Mutating a nanobody against a Candidatus Microthrix parvicella toxin

The starting design was a 122-residue nanobody, modelled with its CDR2 loop across a strand of a toxin from Candidatus Microthrix parvicella and with CDR1 and CDR3 touching nearby. All structures and outcomes here were computed, and none was confirmed by experiment.

Target sequence: MTGPRYELVPAALRHHIDIDDTLHAIDKALSEFHLDAEPPRRPHDRVLVIGPDRSGLLLEVVHIPTDTAYRVIHSMRLRPGTRAKYL

Starting design: QVQLVESGGGVVQAGGSLRLSCAASGSNVRIYSMAWYRQAPGNVRRLVAAIFIFTGRINYEDSVRGRFTISRDNAENTVSLQMNSLKPEDTAIYYCNVRYRREGGDSPYNSWGQGTQVTVSS

The predicted pose of the binder on its target:
Amino acid sequence: MTGPRYELVPAALRHHIDIDDTLHAIDKALSEFHLDAEPPRRPHDRVLVIGPDRSGLLLEVVHIPTDTAYRVIHSMRLRPGTRAKYL
Amino acid sequence: QVQLVESGGGVVQAGGSLRLSCAASGSNVRIYSMAWYRQAPGNVRRLVAAIFIFTGRINYEDSVRGRFTISRDNAENTVSLQMNSLKPEDTAIYYCNVRYRREGGDSPYNSWGQGTQVTVSS
């Protein structure tokens, strides 16, 4: 077993992005942006990733890195607003 | 604002090696990523390798994986690209890229080097 472990929460499945495409986007990220924790509402740091799926279409993915895994909380096609701010 | 100083380009025969270096300087900034891009004539600028500071993740373009190594030094303000087993298709202008934010702010910024030519002859 050579890849990082991951978990997808229900919210990450809402937009029906295949897990392998989500993982591809993380692996091939063009951008990562660290989003600081904002307790109590957002108690964990998050990482916003912009990267391609396996066909080359850009996804926006948000995960919470833990000691042992990436906890994916958001995965969908890159929205124009996210592109404008972070790409 | 982050200032970038690139060095290490040149002409080398196929199969050879080069090491690119990029020193980043600036006050009151928090660097998020350091990367190398390249642009061949007639093509768009494309990512070659990146280090993402928060996660520690390193990403490589598929065509350079196993041949190129991106690294930061202990001061973490210098990024290097060791390029081994160079091929003619690696010929391009290589650009250092740093993404950062100002302390106290959350807006992303980019700084780009002026570019350094790498030419790999057959």

Numbering is sequential along each chain, with no antibody scheme. Binder Phe52 lay over target residues Ala29 to Glu32, while binder Thr55 and Arg57 held the target's Glu32 through a hydrogen bond and a salt bridge. Binder Arg30 and Arg101 paired with target Asp36, and binder Pro108 rested against target Phe33, Lys85 and Tyr86. Each round mutated the working design, meaning the best binder up to that point.

The takeaway for Phe54Trp, in round 1, was that predicted binding held steady. The larger ring touched the same target residues as phenylalanine: His34, Asp45, Val47 and Pro65. This patch apparently had room for extra bulk without rewarding it, and binder Phe54 stayed.

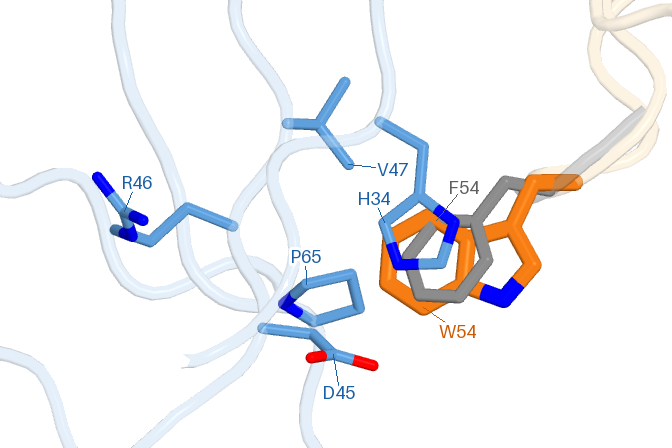
Phe54Trp near target His34, Asp45, Val47 and Pro65, with the old side chain gray, the new one orange and target residues blue. Only one of the repeated predictions is pictured each time, with dashes for its possible hydrogen bonds; the text goes by what most predictions agree on, which may be fewer bonds.

Under Tyr32Ser and Phe52Leu, in round 2, predicted affinity fell sharply. Binder Tyr32 had leaned on target His34, and binder Phe52 had covered the strand. The variant could not be placed reliably, perhaps for want of those broad aromatic faces, and was dropped.

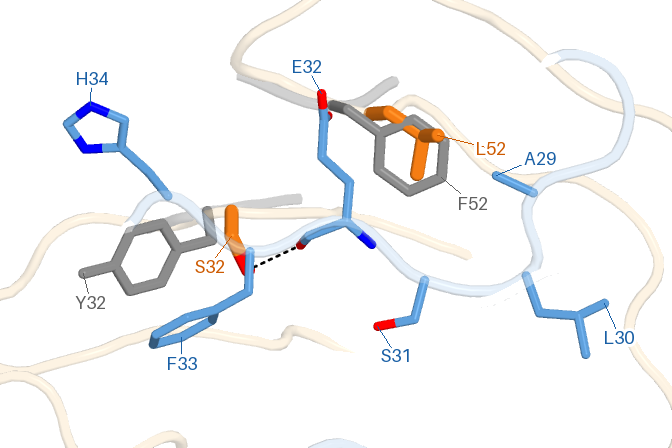
Phe52Leu and Tyr32Ser beside target Ala29 through His34.

With Phe54Leu and Thr55Gln in place for round 3, the binder was predicted to fall far short of the working design. Leucine removed the ring beside target Val47 and Pro65, while glutamine replaced the short side chain that had hydrogen-bonded to target Glu32. No dependable pose emerged, and either change could have been responsible.

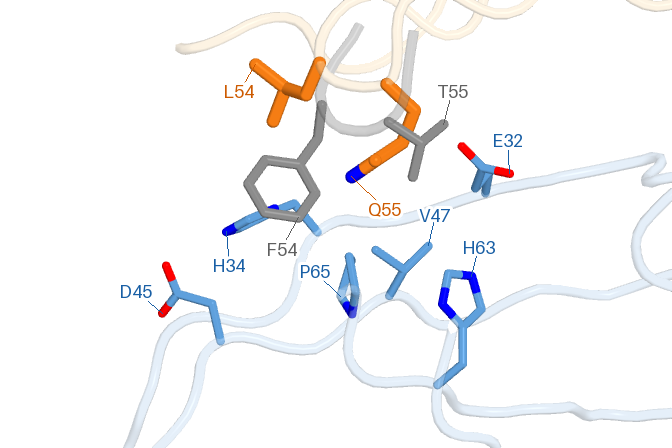
Thr55Gln and Phe54Leu with target Glu32, His34, Val47 and Pro65.

Round 4 combined Phe52Leu, Phe54Gln and Arg57Ile, and computed binding went down steeply. CDR2 gave up both aromatic rings along with the positive charge facing target Glu32. The pose became uncertain, so the cost could not be divided among the mutations, and none was kept.

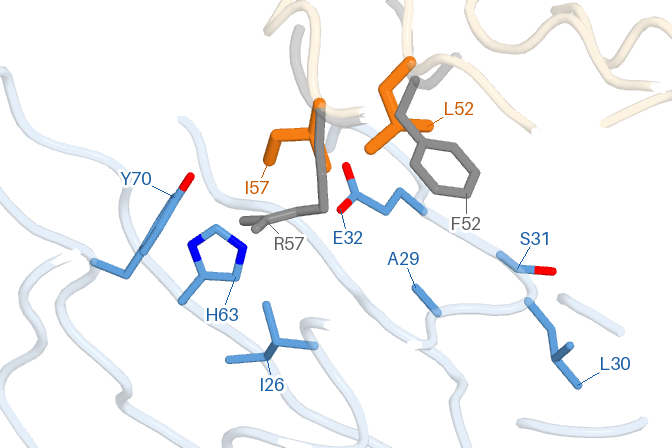
Arg57Ile and Phe52Leu overlaid on the earlier design's pose, near target Ile26, Ala29 through Glu32, and Tyr70.

In round 5, the Tyr32Phe and Phe54Pro form performed worse in the prediction than the working design. Binder Phe32 touched target Glu32 and Phe33 instead of His34. The proline reached only target His34, and binder Thr55 lost touch with target Val47. Poorer coverage of that patch plausibly outweighed some new packing by CDR3.

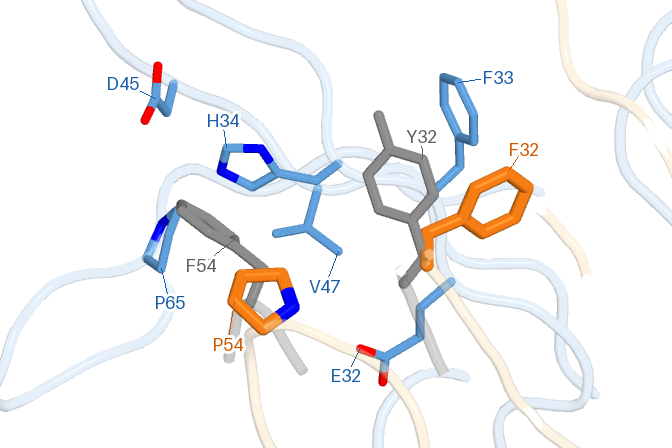
Phe54Pro and Tyr32Phe with target Glu32, Phe33, His34, Val47 and Pro65.

Relative to the working design, Arg30Ser in round 6 left the modelled association about the same. The CDR1 salt bridge to target Asp36 disappeared, and serine found no lasting partner. Binder Phe54 also let go of target Pro65, and binder Arg57 of target Tyr70. These contacts seemed dispensable, but the mutation was not adopted.

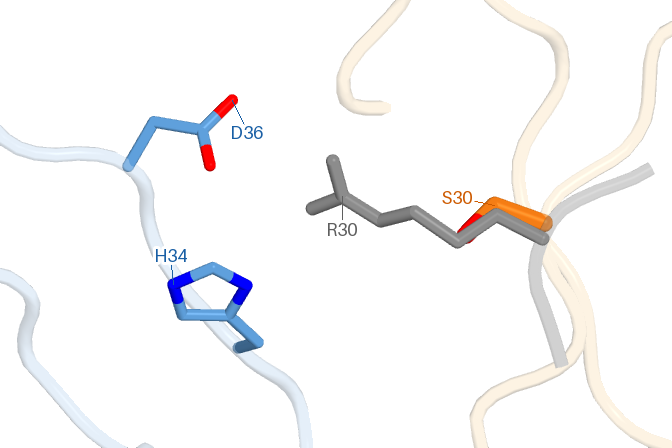
Arg30Ser beside target His34 and Asp36.

For Arg57Trp, in round 7, the takeaway was that predicted binding deteriorated badly. Arginine had touched target Ile26, paired with target Glu32 and hydrogen-bonded to target Tyr70. A rigid, neutral indole probably could not reproduce that mix of reach and charge, and the variant had no trustworthy pose.

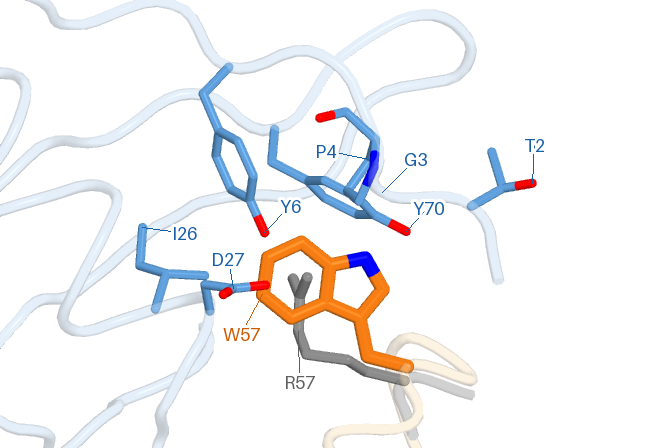
Arg57Trp near target Tyr6, Ile26, Asp27 and Tyr70.

Under Phe52Ile and Pro108Gly, in round 8, expected affinity dropped heavily, and the binder's placement was unresolved. Isoleucine put a branched side chain where a flat ring had met the strand. Glycine removed the proline's surface against target Phe33, Lys85 and Tyr86 and may have loosened CDR3. Both were discarded.

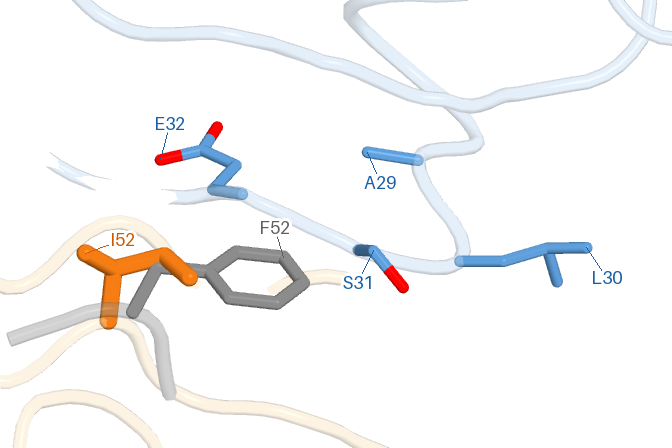
Phe52Ile overlaid on the earlier design's pose, beside target Ala29 through Glu32.

With Tyr32Leu and Phe52Pro in round 9, the modelled binder greatly underperformed the working design. The rings that had met target His34 and Ala29 through Glu32 were gone, and proline may also have strained the CDR2 backbone. There was no reliable pose to check that against.

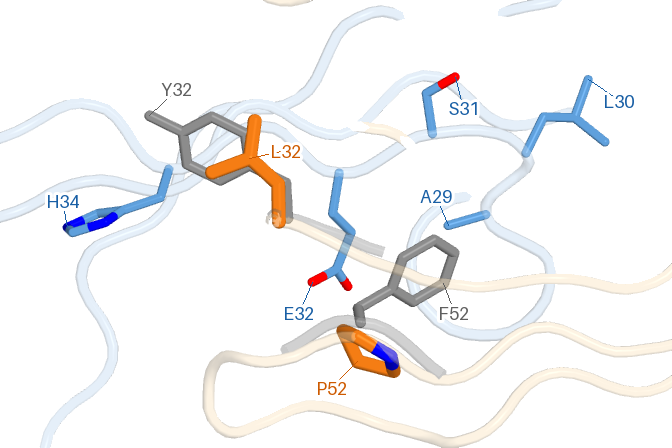
Phe52Pro and Tyr32Leu overlaid on the earlier design's pose, with target Ala29 through Glu32 and His34.

Round 10 tried Arg57Ile alone, and predicted binding plunged, again without a settled pose. Like tryptophan, isoleucine could not form a salt bridge with target Glu32. Together, these single mutations suggested that the site needed a long, positive side chain, and binder Arg57 remained.

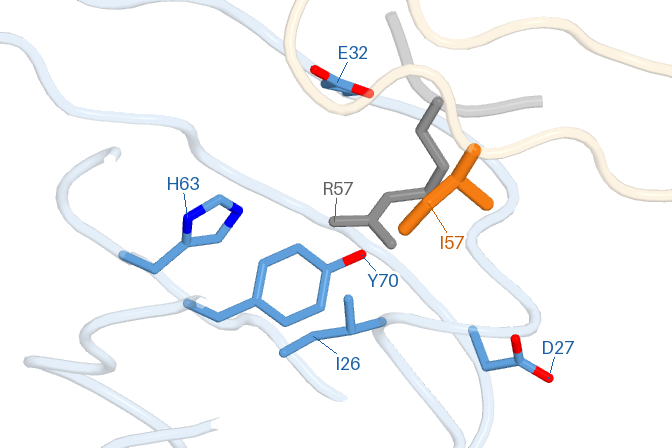
Arg57Ile near target Ile26, Asp27, Glu32 and Tyr70.

Against the target, the Ser107Glu form of round 11 was predicted to perform better than the working design. Serine had made no consistent contact, whereas the longer, negative glutamate formed a salt bridge with Lys85 on a target helix. That pairing may have contributed, and the mutation was carried forward.

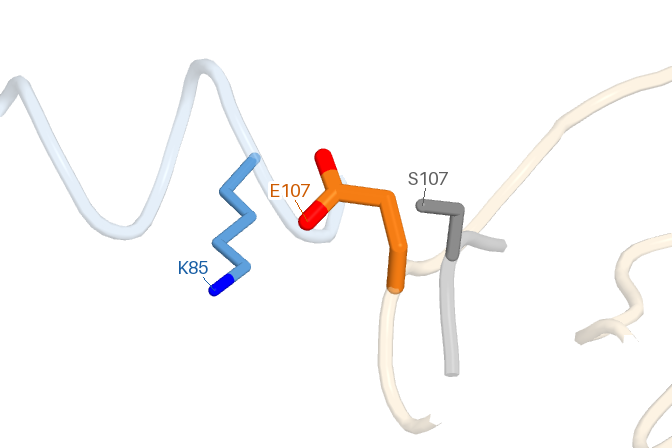
Ser107Glu beside target Lys85.

Relative to this new working design, Tyr32Asn, Phe52Tyr and Arg101Lys in round 12 strengthened the computed association. Binder Tyr32 had by then been resting on target Glu32 and Phe33; asparagine kept the latter contact and hydrogen-bonded to the backbone of target His34. Binder Tyr52 kept a ring on the strand and added hydrogen bonds to the target backbone at Ala29, Leu30 and Ser31. Binder Lys101 preserved arginine's contacts, including the bridge to target Asp36, and gained a hydrogen bond to target His34.

Elsewhere, binder Asp106 came against target Leu35 and Asp36, while binder Arg57 left target Ile26. Satisfying exposed backbone groups may have helped, but no single mutation could be credited. All three were kept.

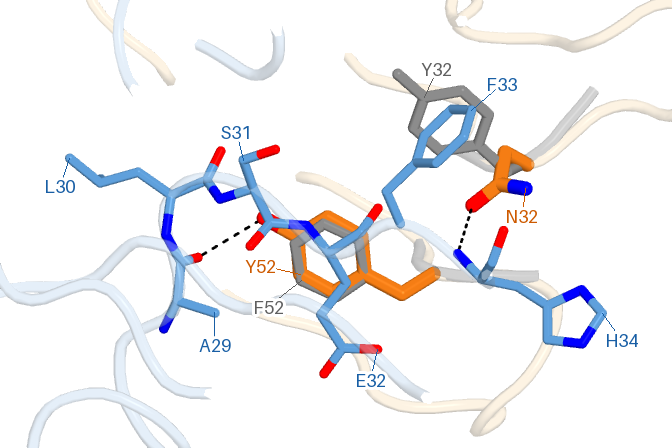
Phe52Tyr and Tyr32Asn along target Ala29 through His34.

The takeaway for Tyr52His and Thr55Val, in round 13, was a large loss of predicted binding. The smaller histidine ring touched only target Glu32 and made none of tyrosine's backbone hydrogen bonds. Valine still met target Val47 but had no hydroxyl to offer target Glu32. Binder Phe54 also slipped off target Val47 and Pro65, suggesting that CDR2 as a whole sat less snugly.

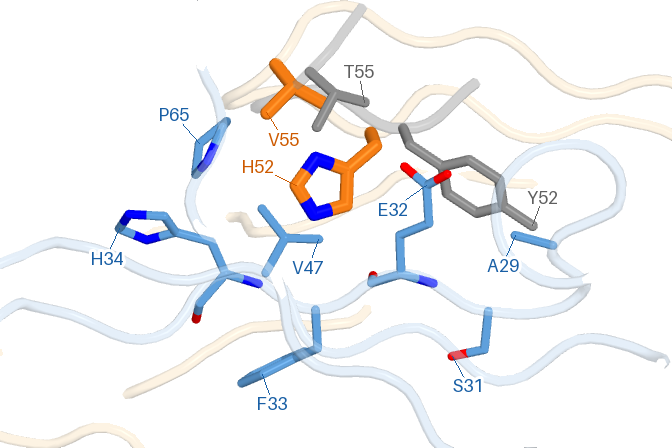
Tyr52His and Thr55Val with target Ala29, Ser31, Glu32 and Val47.

Under Tyr52Phe and Tyr100Asn, in round 14, modelled affinity held steady. Phenylalanine gave up the backbone hydrogen bonds but still covered target Ala29 through Glu32, and binder position 100 only grazed target Phe33 either way. The ring therefore seemed to matter more than its hydroxyl. The working design kept both tyrosines.

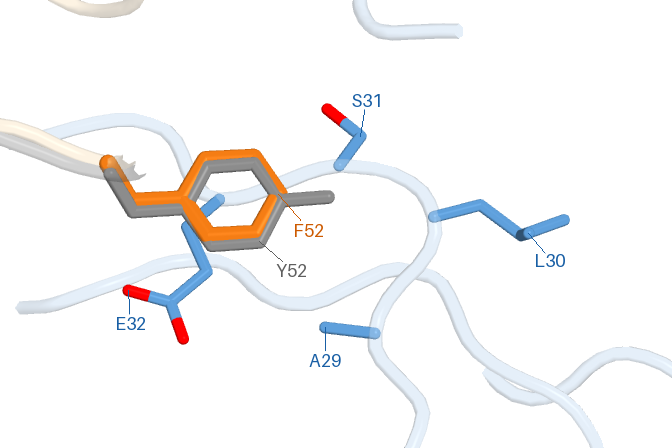
Tyr52Phe beside target Ala29 through Glu32.

With Asn59Tyr and Asp106Arg in place for round 15, the binder was predicted to outperform the working design. Tyrosine traded asparagine's hydrogen bonds to the backbone of target Lys28 and Ala29 for packing against target Lys28 and Leu30. Binder Asp106 had sat close to the likewise negative target Asp36 and Glu38, whereas arginine formed a salt bridge with the latter. Binder Arg57 also gained hydrogen bonds to the backbone of target Ile26 and Asp27. Charge relief and added packing were both plausible causes, and the pair went forward together.

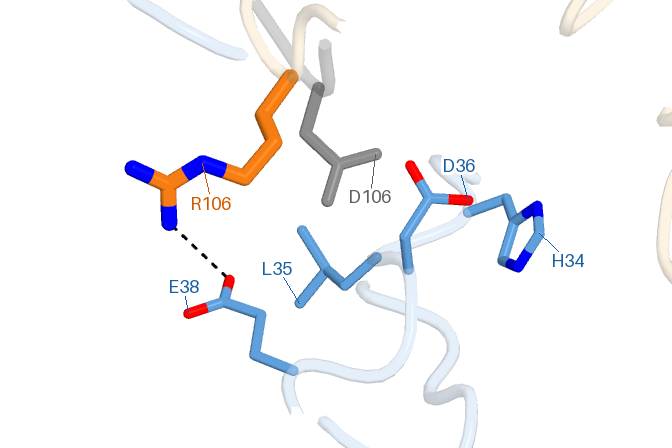
Asp106Arg near target His34, Leu35, Asp36 and Glu38.

Round 16 brought Asn32Lys and Phe54Thr, and computed binding went far down as the binder took a different pose. Asparagine had hydrogen-bonded to the backbone of target Glu32 and His34, and phenylalanine had covered the patch around target Val47. Both replacements engaged target Asp36 instead, apparently a poor exchange, and neither was retained.

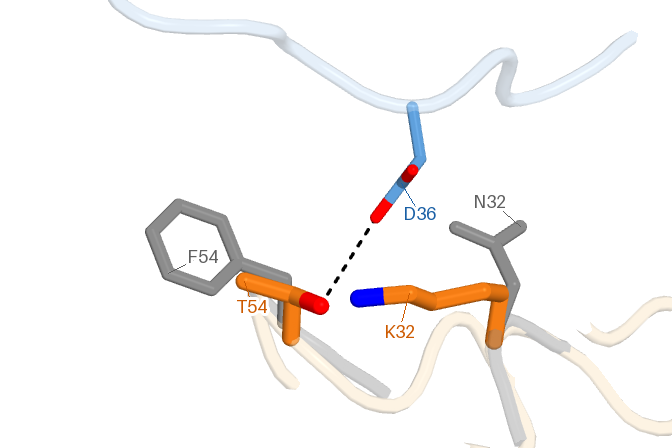
Phe54Thr and Asn32Lys near target Asp36, with the earlier binder overlaid on the variant.

In round 17, the Glu107Arg form was predicted to perform on a par with the working design, so glutamate stayed. Arginine lost the salt bridge to target Lys85 and merely brushed target Phe33. That bridge thus looked unnecessary in this background, and the contacts did not explain why glutamate had beaten serine yet only tied with arginine.

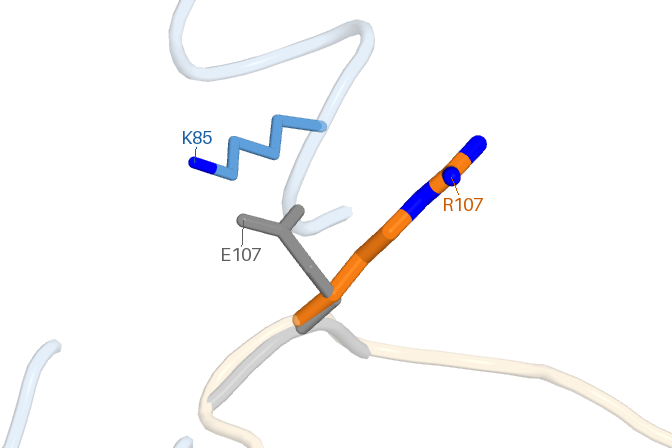
Glu107Arg beside target Lys85.

The best design overall came from round 15 and carried Tyr32Asn, Phe52Tyr, Asn59Tyr, Arg101Lys, Asp106Arg and Ser107Glu. Its predicted binding was far better than the starting design's, and its interface was modelled with confidence.

Final design: QVQLVESGGGVVQAGGSLRLSCAASGSNVRINSMAWYRQAPGNVRRLVAAIYIFTGRIYYEDSVRGRFTISRDNAENTVSLQMNSLKPEDTAIYYCNVRYKREGGREPYNSWGQGTQVTVSS

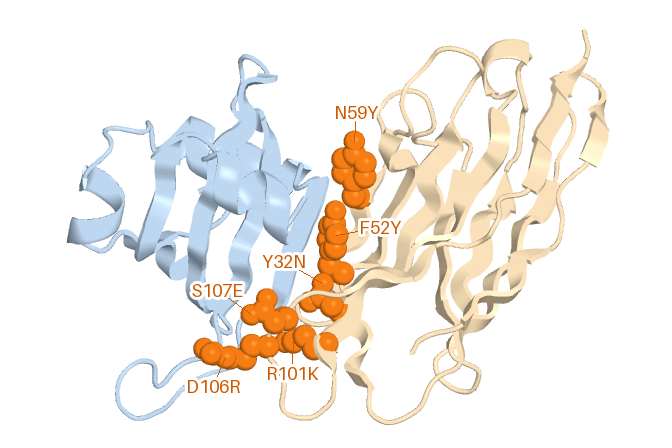
The whole final complex, with the target pale blue, the binder pale orange and side chains that differ from the start as orange spheres.

For this target, the predictions favored a binder anchored through CDR2. The clearest case was binder Arg57, facing target Asp27 and Glu32, where either hydrophobic replacement alone was very costly. They also favored phenylalanine or tyrosine at binder position 52, phenylalanine or tryptophan at 54, and threonine at 55, although every loss at those positions involved several mutations at once.

Around that core, the favored binder combinations placed Asn32 against the target backbone, Tyr59 against target Lys28 and Leu30, and positive side chains at 101 and 106 toward the target's acidic Asp36 and Glu38, while retaining binder Pro108. Binder positions 30 and 107 could each give up a salt bridge at little predicted cost. The changes to avoid, as far as the predictions went, were replacing the CDR2 aromatics with smaller or non-aromatic side chains and putting a hydrophobic residue at binder position 57.